User: The target is a four helix bundle protein with this sequence: MTINSFEDLEIWQEAHCLAKYVFELTKKENFSKDFRFRDQIRASSGSIMDNIAEGFERGGNKEFSQFLSIAKGSNGETRSQSYRAHDYSYIDDAEFKKLLNNTASLATKIGNLIDYLKKSEFKGKKYKYQNPPSQKKPKEPKEP

The starting design is a 92-residue minibinder: DDDDDDIRYYRRKIDYYARLHRYLFARYGDTENSALRALLLNARRILRVALAEIRADDEDQRDNLESWVDIADRAFAKLRREVARERRRRRR

Modelled complex:
Amino acid sequence: MTINSFEDLEIWQEAHCLAKYVFELTKKENFSKDFRFRDQIRASSGSIMDNIAEGFERGGNKEFSQFLSIAKGSNGETRSQSYRAHDYSYIDDAEFKKLLNNTASLATKIGNLIDYLKKSEFKGKKYKYQNPPSQKKPKEPKEP
Amino acid sequence: DDDDDDIRYYRRKIDYYARLHRYLFARYGDTENSALRALLLNARRILRVALAEIRADDEDQRDNLESWVDIADRAFAKLRREVARERRRRRR
């Protein structure tokens, strides 16, 4: 499958699902009444998918990797805020574990794509963002 | 050499934006103007990553910093325009 738009990116799809899940969690009775924290975590999670989209639309691998770095930072904010939401008893253990798993998955996948883009920027072909071209570093970490 | 001079210039510019942002956030961080608040928060996210990366020792550091400066320039142009609009609103 060819990546023609940011909606085709797995990391955008996962960030979108995470933002929707955060929104649903923040509608819970006590969470929804903590207006400042509720709005904080909604903004952080929404920023992940928005920065992925903006980086993709800019068209250059360098700018894409930089916006992905911004998105990765927002993912870290969301992960940290998930601990606070759990500490405040706004979310239960299962919900908390799901947020940790989702943010961990995003951190890894965004990081791998950043590394890939930095190594293969002059190969501007329609690459699917699944595996890097079989380049170098035979033993070193590669995108999954 | 010349790349070192460029790197120092770009770092100074990011530092300048960090100082400007701190000043603007102190004055407008609690604003009810949602557009201005969104721009202040967006600039903060950009600066947080850019400041972390100016300490990194990457091979392409000069080009990376130049690109970060371009990203920050665009964000601060929007922020500056909205600050000007907000200042006019607060004056008569």

How does it sit on the target?

Advisor: All structures and binding effects here are computed, and none has been checked by experiment. The binder lies against the target through helices 2 and 3. On helix 2, V49 rests on target S69 and I70, E53 hydrogen-bonds to target S69, and R48 forms a salt bridge with target E77. On helix 3, N64 and S67 hydrogen-bond to target Q66, W68 covers target Q66 and I70, and I71 meets target Q66 and F67. Binder R74 lies against target R58, although both are positive.

User: What does R45F do in the first round?

Advisor: It gives a poorer predicted binder. Binder R45, on helix 2, skims a largely polar patch that includes target S44, S47, S74 and E77. With phenylalanine, no reliable placement emerges. A rigid, nonpolar ring may suit this patch badly, and the starting design stays.

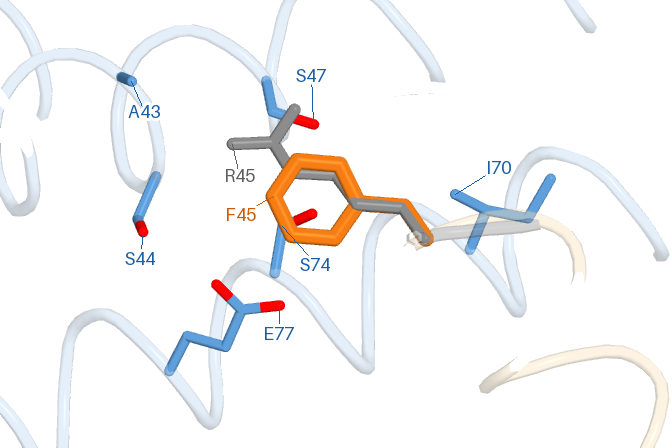
R45F overlaid on the earlier pose near target S44, S47, S74 and E77, with the old side chain gray, the new one orange and target residues blue. These views use one predicted model apiece and draw its polar contacts as dashes; the text counts only contacts that most of the models share.

User: And I46L, next door?

Advisor: Predicted binding is about the same. Isoleucine only grazes target I70, whereas leucine settles against it. The binder shifts and its R45 gains a hydrogen bond to target S44, but these contacts bring no clear benefit, so I46 stays.

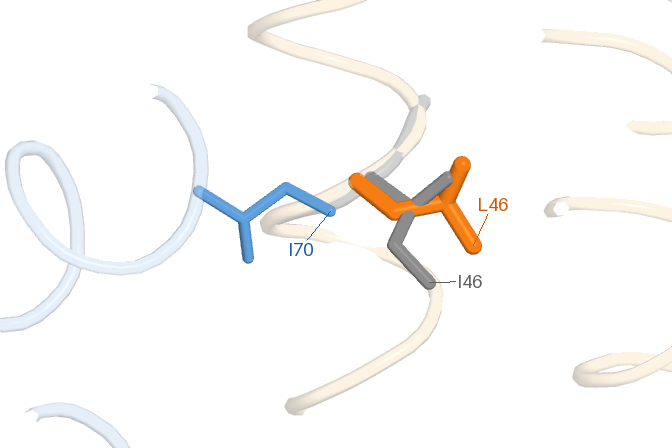
I46L beside target I70, with the old binder overlaid on the new pose.

User: What about R45M with I71M?

Advisor: The pair is predicted to be tolerated, without a gain, and is not kept. Binder M45 lies against target G73 and E77, while M71 retains the isoleucine's contacts and also reaches target I70. Binder S67 loses its hydrogen bond to target Q66, perhaps offsetting the extra packing.

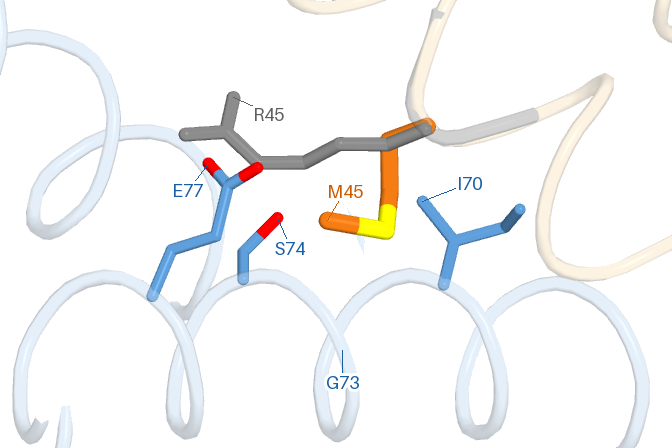
R45M among target I70, G73, S74 and E77.

User: How do W68Q and R74D fare together?

Advisor: Predicted affinity falls sharply. The substitutions remove the ring that covers target Q66 and I70 and the long side chain beside target R58. Aspartate might be expected to attract that arginine, but the variant has no dependable pose, and the two effects cannot be separated.

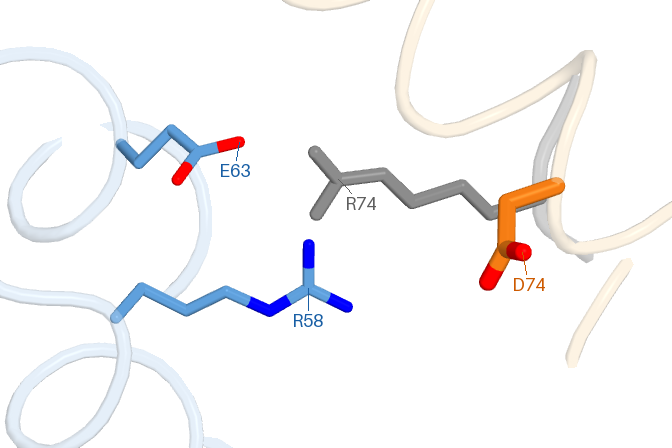
R74D near target R58 and E63, overlaid on the earlier pose.

User: What happens with V49M and D58W?

Advisor: They are predicted to impair binding severely. Binder V49 sits against target S69 and I70, while D58, in a loop, has no lasting contact. A longer side chain at 49 may crowd the interface, though without a credible pose or a single substitution to compare, that is a guess.

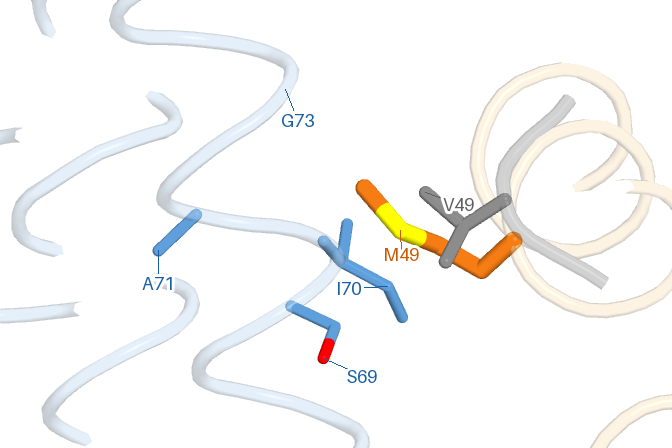
V49M near target S69, I70, A71 and G73, overlaid on the earlier pose.

User: And R45Y with I46G?

Advisor: This is a far poorer predicted binder, with no settled placement. Tyrosine brings another ring to the polar patch, while glycine removes the light touch on target I70 and tends to destabilize helices. Either could contribute.

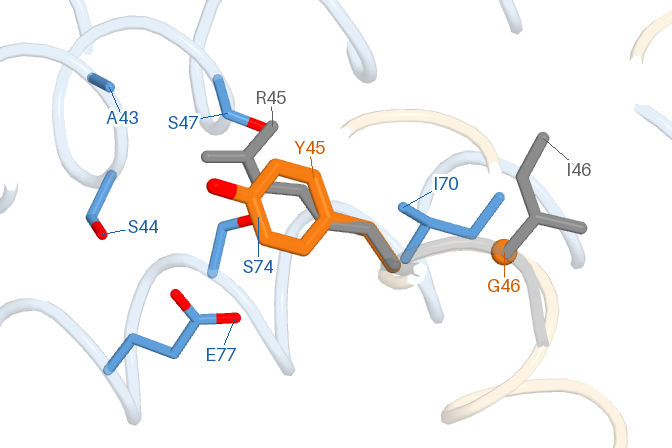
R45Y and I46G on the earlier pose, near target S44, S47, I70 and E77.

User: What do R37Y and L51Q do?

Advisor: Predicted binding is stronger, and this becomes the best design so far. Neither original residue, both on helix 2, holds a steady contact. Now binder Y37 rests against target R36, Q51 remains unengaged, and the pose adjusts. An aromatic ring can pair well with arginine, making Y37 a plausible contributor, but the round does not isolate it.

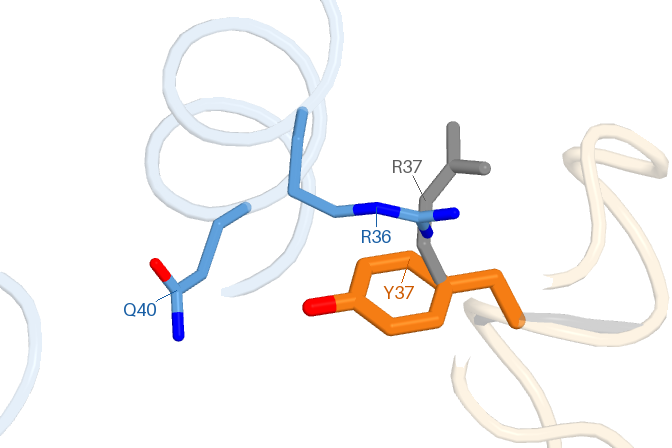
R37Y beside target R36 and Q40.

User: From that design, what about R45N and I71L?

Advisor: The pair is predicted to be very damaging. In the adjusted pose, binder R45 hydrogen-bonds to target S74 and forms a salt bridge with target E77, while I71 leans on target Q66 and F67. Asparagine is shorter and uncharged, and leucine branches differently, but the variant cannot be placed well enough to say which matters.

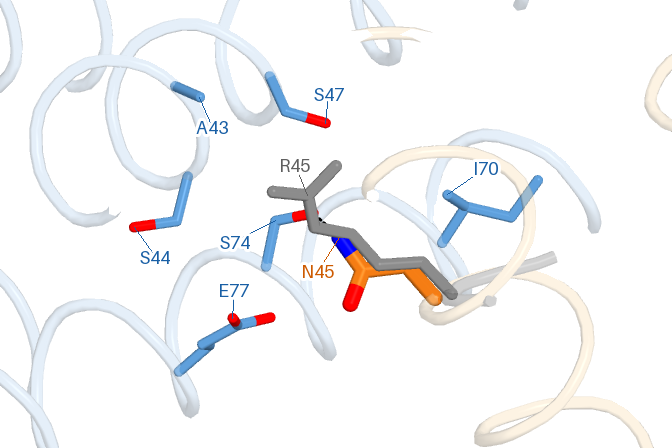
R45N near target S44, S47, S74 and E77.

User: And R45G alone?

Advisor: Predicted affinity hardly changes. Glycine gives up the contacts with target S74 and E77, and the binder repositions. The contacts do not explain why this costs so little, but it argues against blaming the previous result simply on a lost salt bridge. R45 is retained.

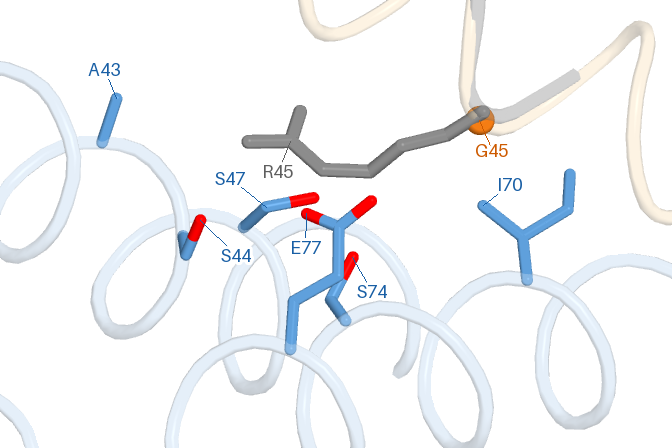
R45G facing target S47, I70, S74 and E77.

User: What comes of Y23F with Y37K?

Advisor: Predicted binding is weaker, so both tyrosines stay. Binder position 23, on helix 1, has no stable contact either way. Lysine at 37 replaces packing against target R36 with a neighboring positive charge, which probably repels it. Binder D30 also loses its backbone hydrogen bond to that arginine, and R45 loses packing on target S74 and E77, although binder R74 gains a salt bridge with target E63.

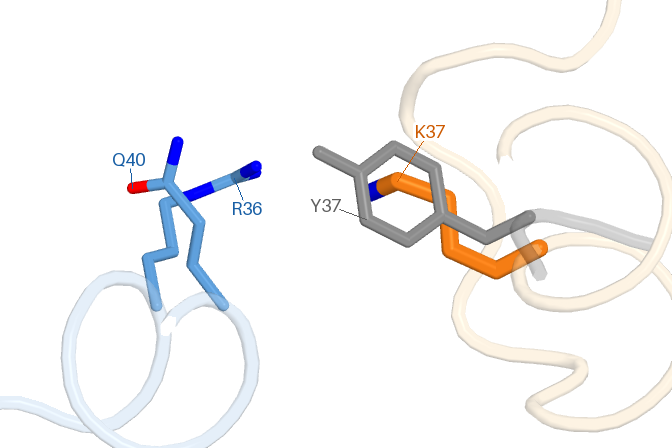
Y37K beside target R36 and Q40.

User: What does N42Q do?

Advisor: It is predicted to improve binding. Binder N42, on helix 2, has no consistent partner, but glutamine hydrogen-bonds to target N51, presumably because an extra methylene lets the same amide reach farther. The binder shifts, losing the packing of Y37 on target R36 and of R45 on target S74. Q42 joins Y37 and Q51 in the best design so far.

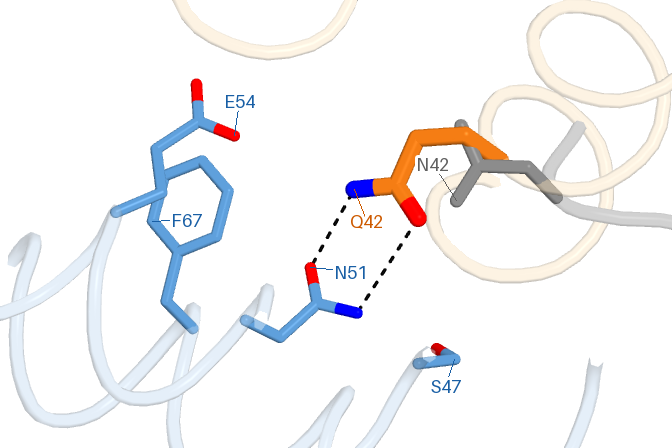
N42Q among target S47, N51, E54 and F67.

User: How about R45P with V49I?

Advisor: Predicted affinity drops steeply, and no convincing pose remains. Beforehand, binder R45 lies along target S47 and I70 and hydrogen-bonds to target S74, while V49 fits against target S69 and I70. Proline may distort helix 2, and isoleucine may be too large for the valine's place.

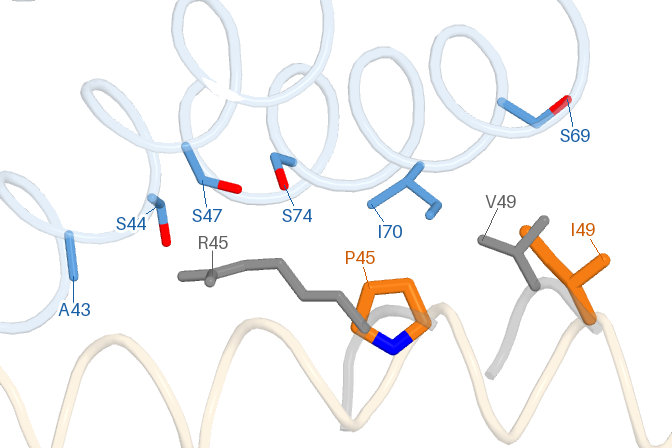
R45P and V49I near target S47, S69, I70 and S74.

User: And D70E with R74L, on helix 3?

Advisor: They make a poorer predicted binder, in a shifted pose. Binder position 70 remains negative beside target E63. Binder R74 forms a salt bridge with that glutamate and rests on target R58, whereas leucine only brushes R58. The neighboring acids may be left less well compensated, but neither substitution is isolated.

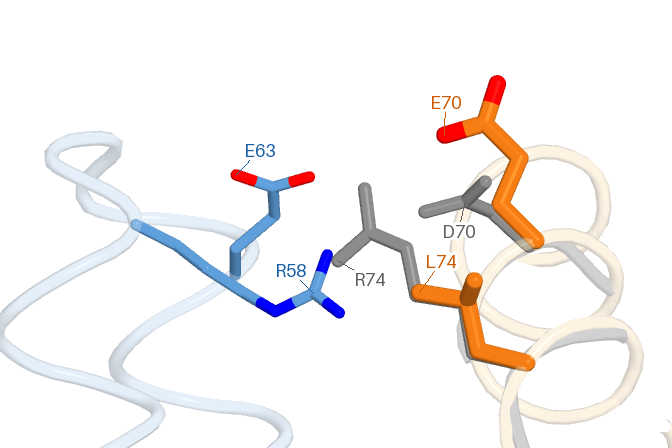
D70E and R74L beside target R58 and E63.

User: What about R74S by itself?

Advisor: Predicted binding is essentially unchanged. The binder moves, and its serine hydrogen-bonds to target R58. That bond, with relief from the adjacent positive charges, may balance the lost salt bridge to target E63. The bridge therefore looks dispensable, although R74 stays.

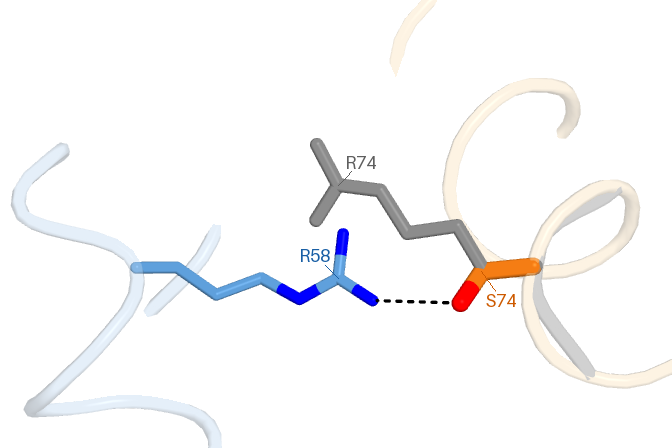
R74S beside target R58.

User: What do I46V and E53R do?

Advisor: They are predicted to impair binding greatly. Valine grazes target I70 much as isoleucine does. At binder position 53, the hydrogen bond to target S69 gives way to a positive charge near target K118. The pose changes, binder V49 slips off target S69, and binder N64 and S67 lose hydrogen bonds to target Q66. Charge reversal is a plausible cause, though I46V may contribute.

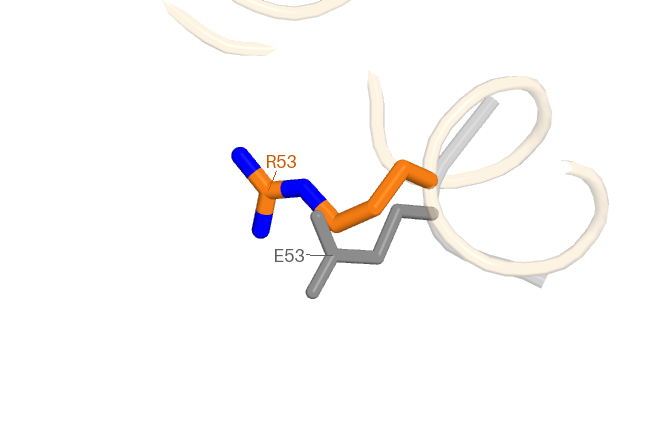
E53R with the old binder overlaid on the new pose and no target residue near enough to draw.

User: And W68T with I71H?

Advisor: Predicted binding is much weaker, and the binder's placement becomes uncertain. The original residues together cover target Q66, F67 and I70. Making both more polar probably leaves the nonpolar part of that surface without a suitable partner.

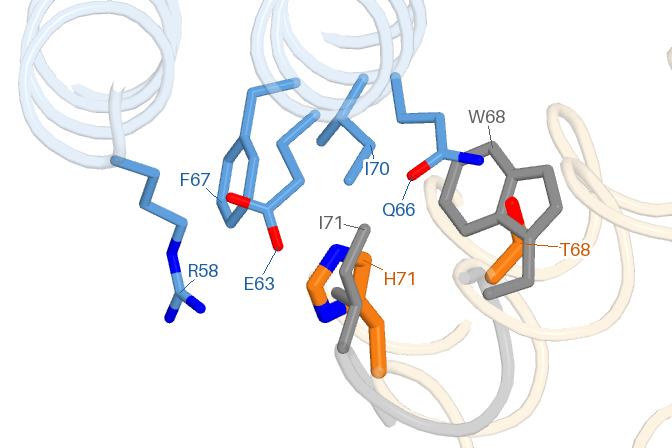
W68T and I71H near target Q66, F67 and I70.

User: What does D60N do?

Advisor: It is predicted to be neutral and is not kept. Binder D60, in the loop before helix 3, has no persistent contact in the best design so far, and asparagine makes only glancing contact with target F122.

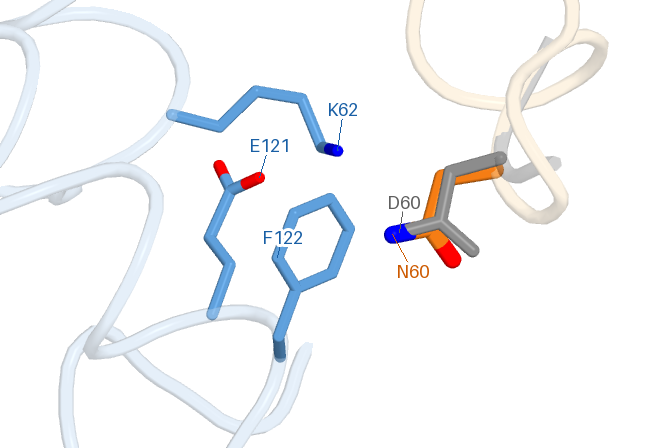
D60N near target K62, E121 and F122.

User: How do E53Q and W68F fare?

Advisor: The result is a much poorer predicted binder. As the pose shifts, binder position 53 trades its hydrogen bond to target S69 for one to target Q66, and phenylalanine covers target Q66 and I70 as tryptophan does. These contacts do not account for so large a loss.

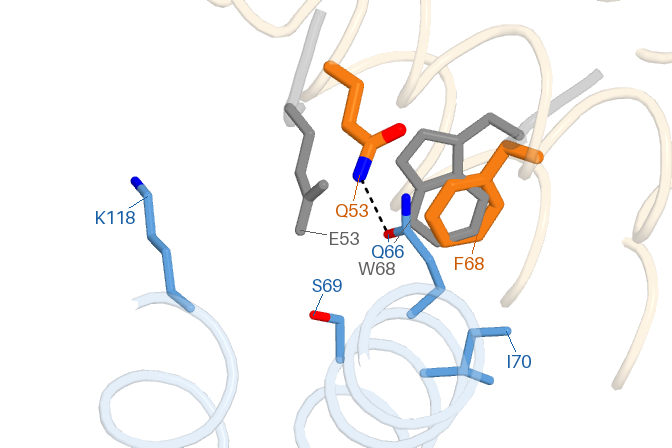
E53Q and W68F near target Q66, S69, I70 and K118.

User: And D60N with W68I?

Advisor: Predicted affinity rises, and both are kept. Binder N60 lightly touches target K62. I68 gives up the tryptophan's contact with target I70 but still lies against target Q66, adding a backbone hydrogen bond to it. In the new pose, binder Y37 and E53 hydrogen-bond to target Q40 and Q66 respectively, and R45 regains packing on target S74, while I71 leaves target Q66. Since D60N alone changes little, W68I seems responsible, alone or in concert with it. Perhaps the smaller side chain lets the helices seat differently.

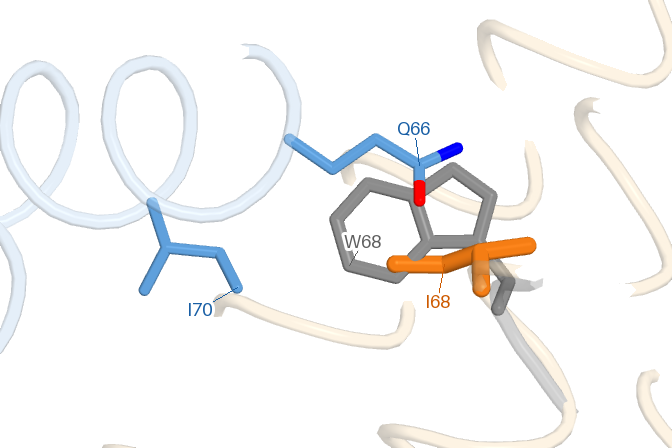
W68I beside target Q66 and I70.

User: Which design is best overall?

Advisor: The one carrying R37Y, N42Q, L51Q, D60N and W68I. It is a far better predicted binder than the start, with a confidently modeled interface. Its sequence is: DDDDDDIRYYRRKIDYYARLHRYLFARYGDTENSALYALLLQARRILRVAQAEIRADDENQRDNLESIVDIADRAFAKLRREVARERRRRRR

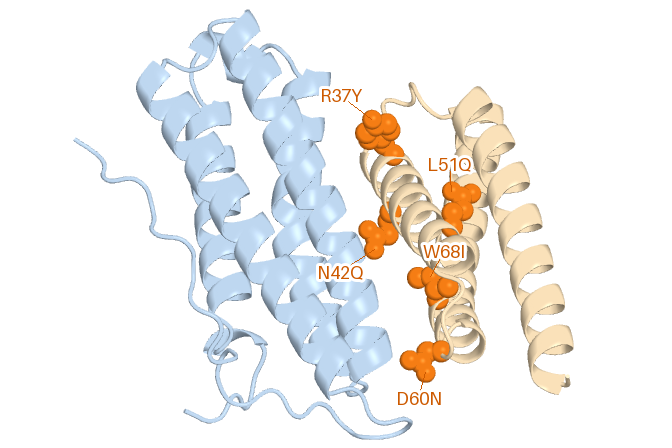
The final complex, with the target pale blue, the binder pale orange and side chains that differ from the start as orange spheres.

User: What does this target want from a binder?

Advisor: The predictions favor a compact nonpolar center, with binder I46, V49, I68 and I71 over target Q66, F67, S69 and I70. Isoleucine appears to suit position 68, and methionine is tolerated at 71 alongside R45M.

Around that center, they favor polar groups with enough reach. The clearest case is binder Q42 bonding to target N51. Binder E53, N64 and S67 hydrogen-bond to target Q66, and Y37 to target Q40. At the edges, binder D30 and T31 make backbone hydrogen bonds with target R36, and binder D63 pairs with target K123. Binder R45 and R74 form salt bridges with target E77 and E63, yet glycine at 45 and serine at 74 are tolerated in earlier designs, so a visible contact need not be essential.

The predictions disfavor phenylalanine at binder position 45. Other warnings come from paired substitutions and are less certain: tyrosine, asparagine or proline at 45, glycine at 46, larger residues at 49, polar residues at 68 or 71, E53Q combined with W68F, and positive charges at 37 or 53, near target R36 and K118.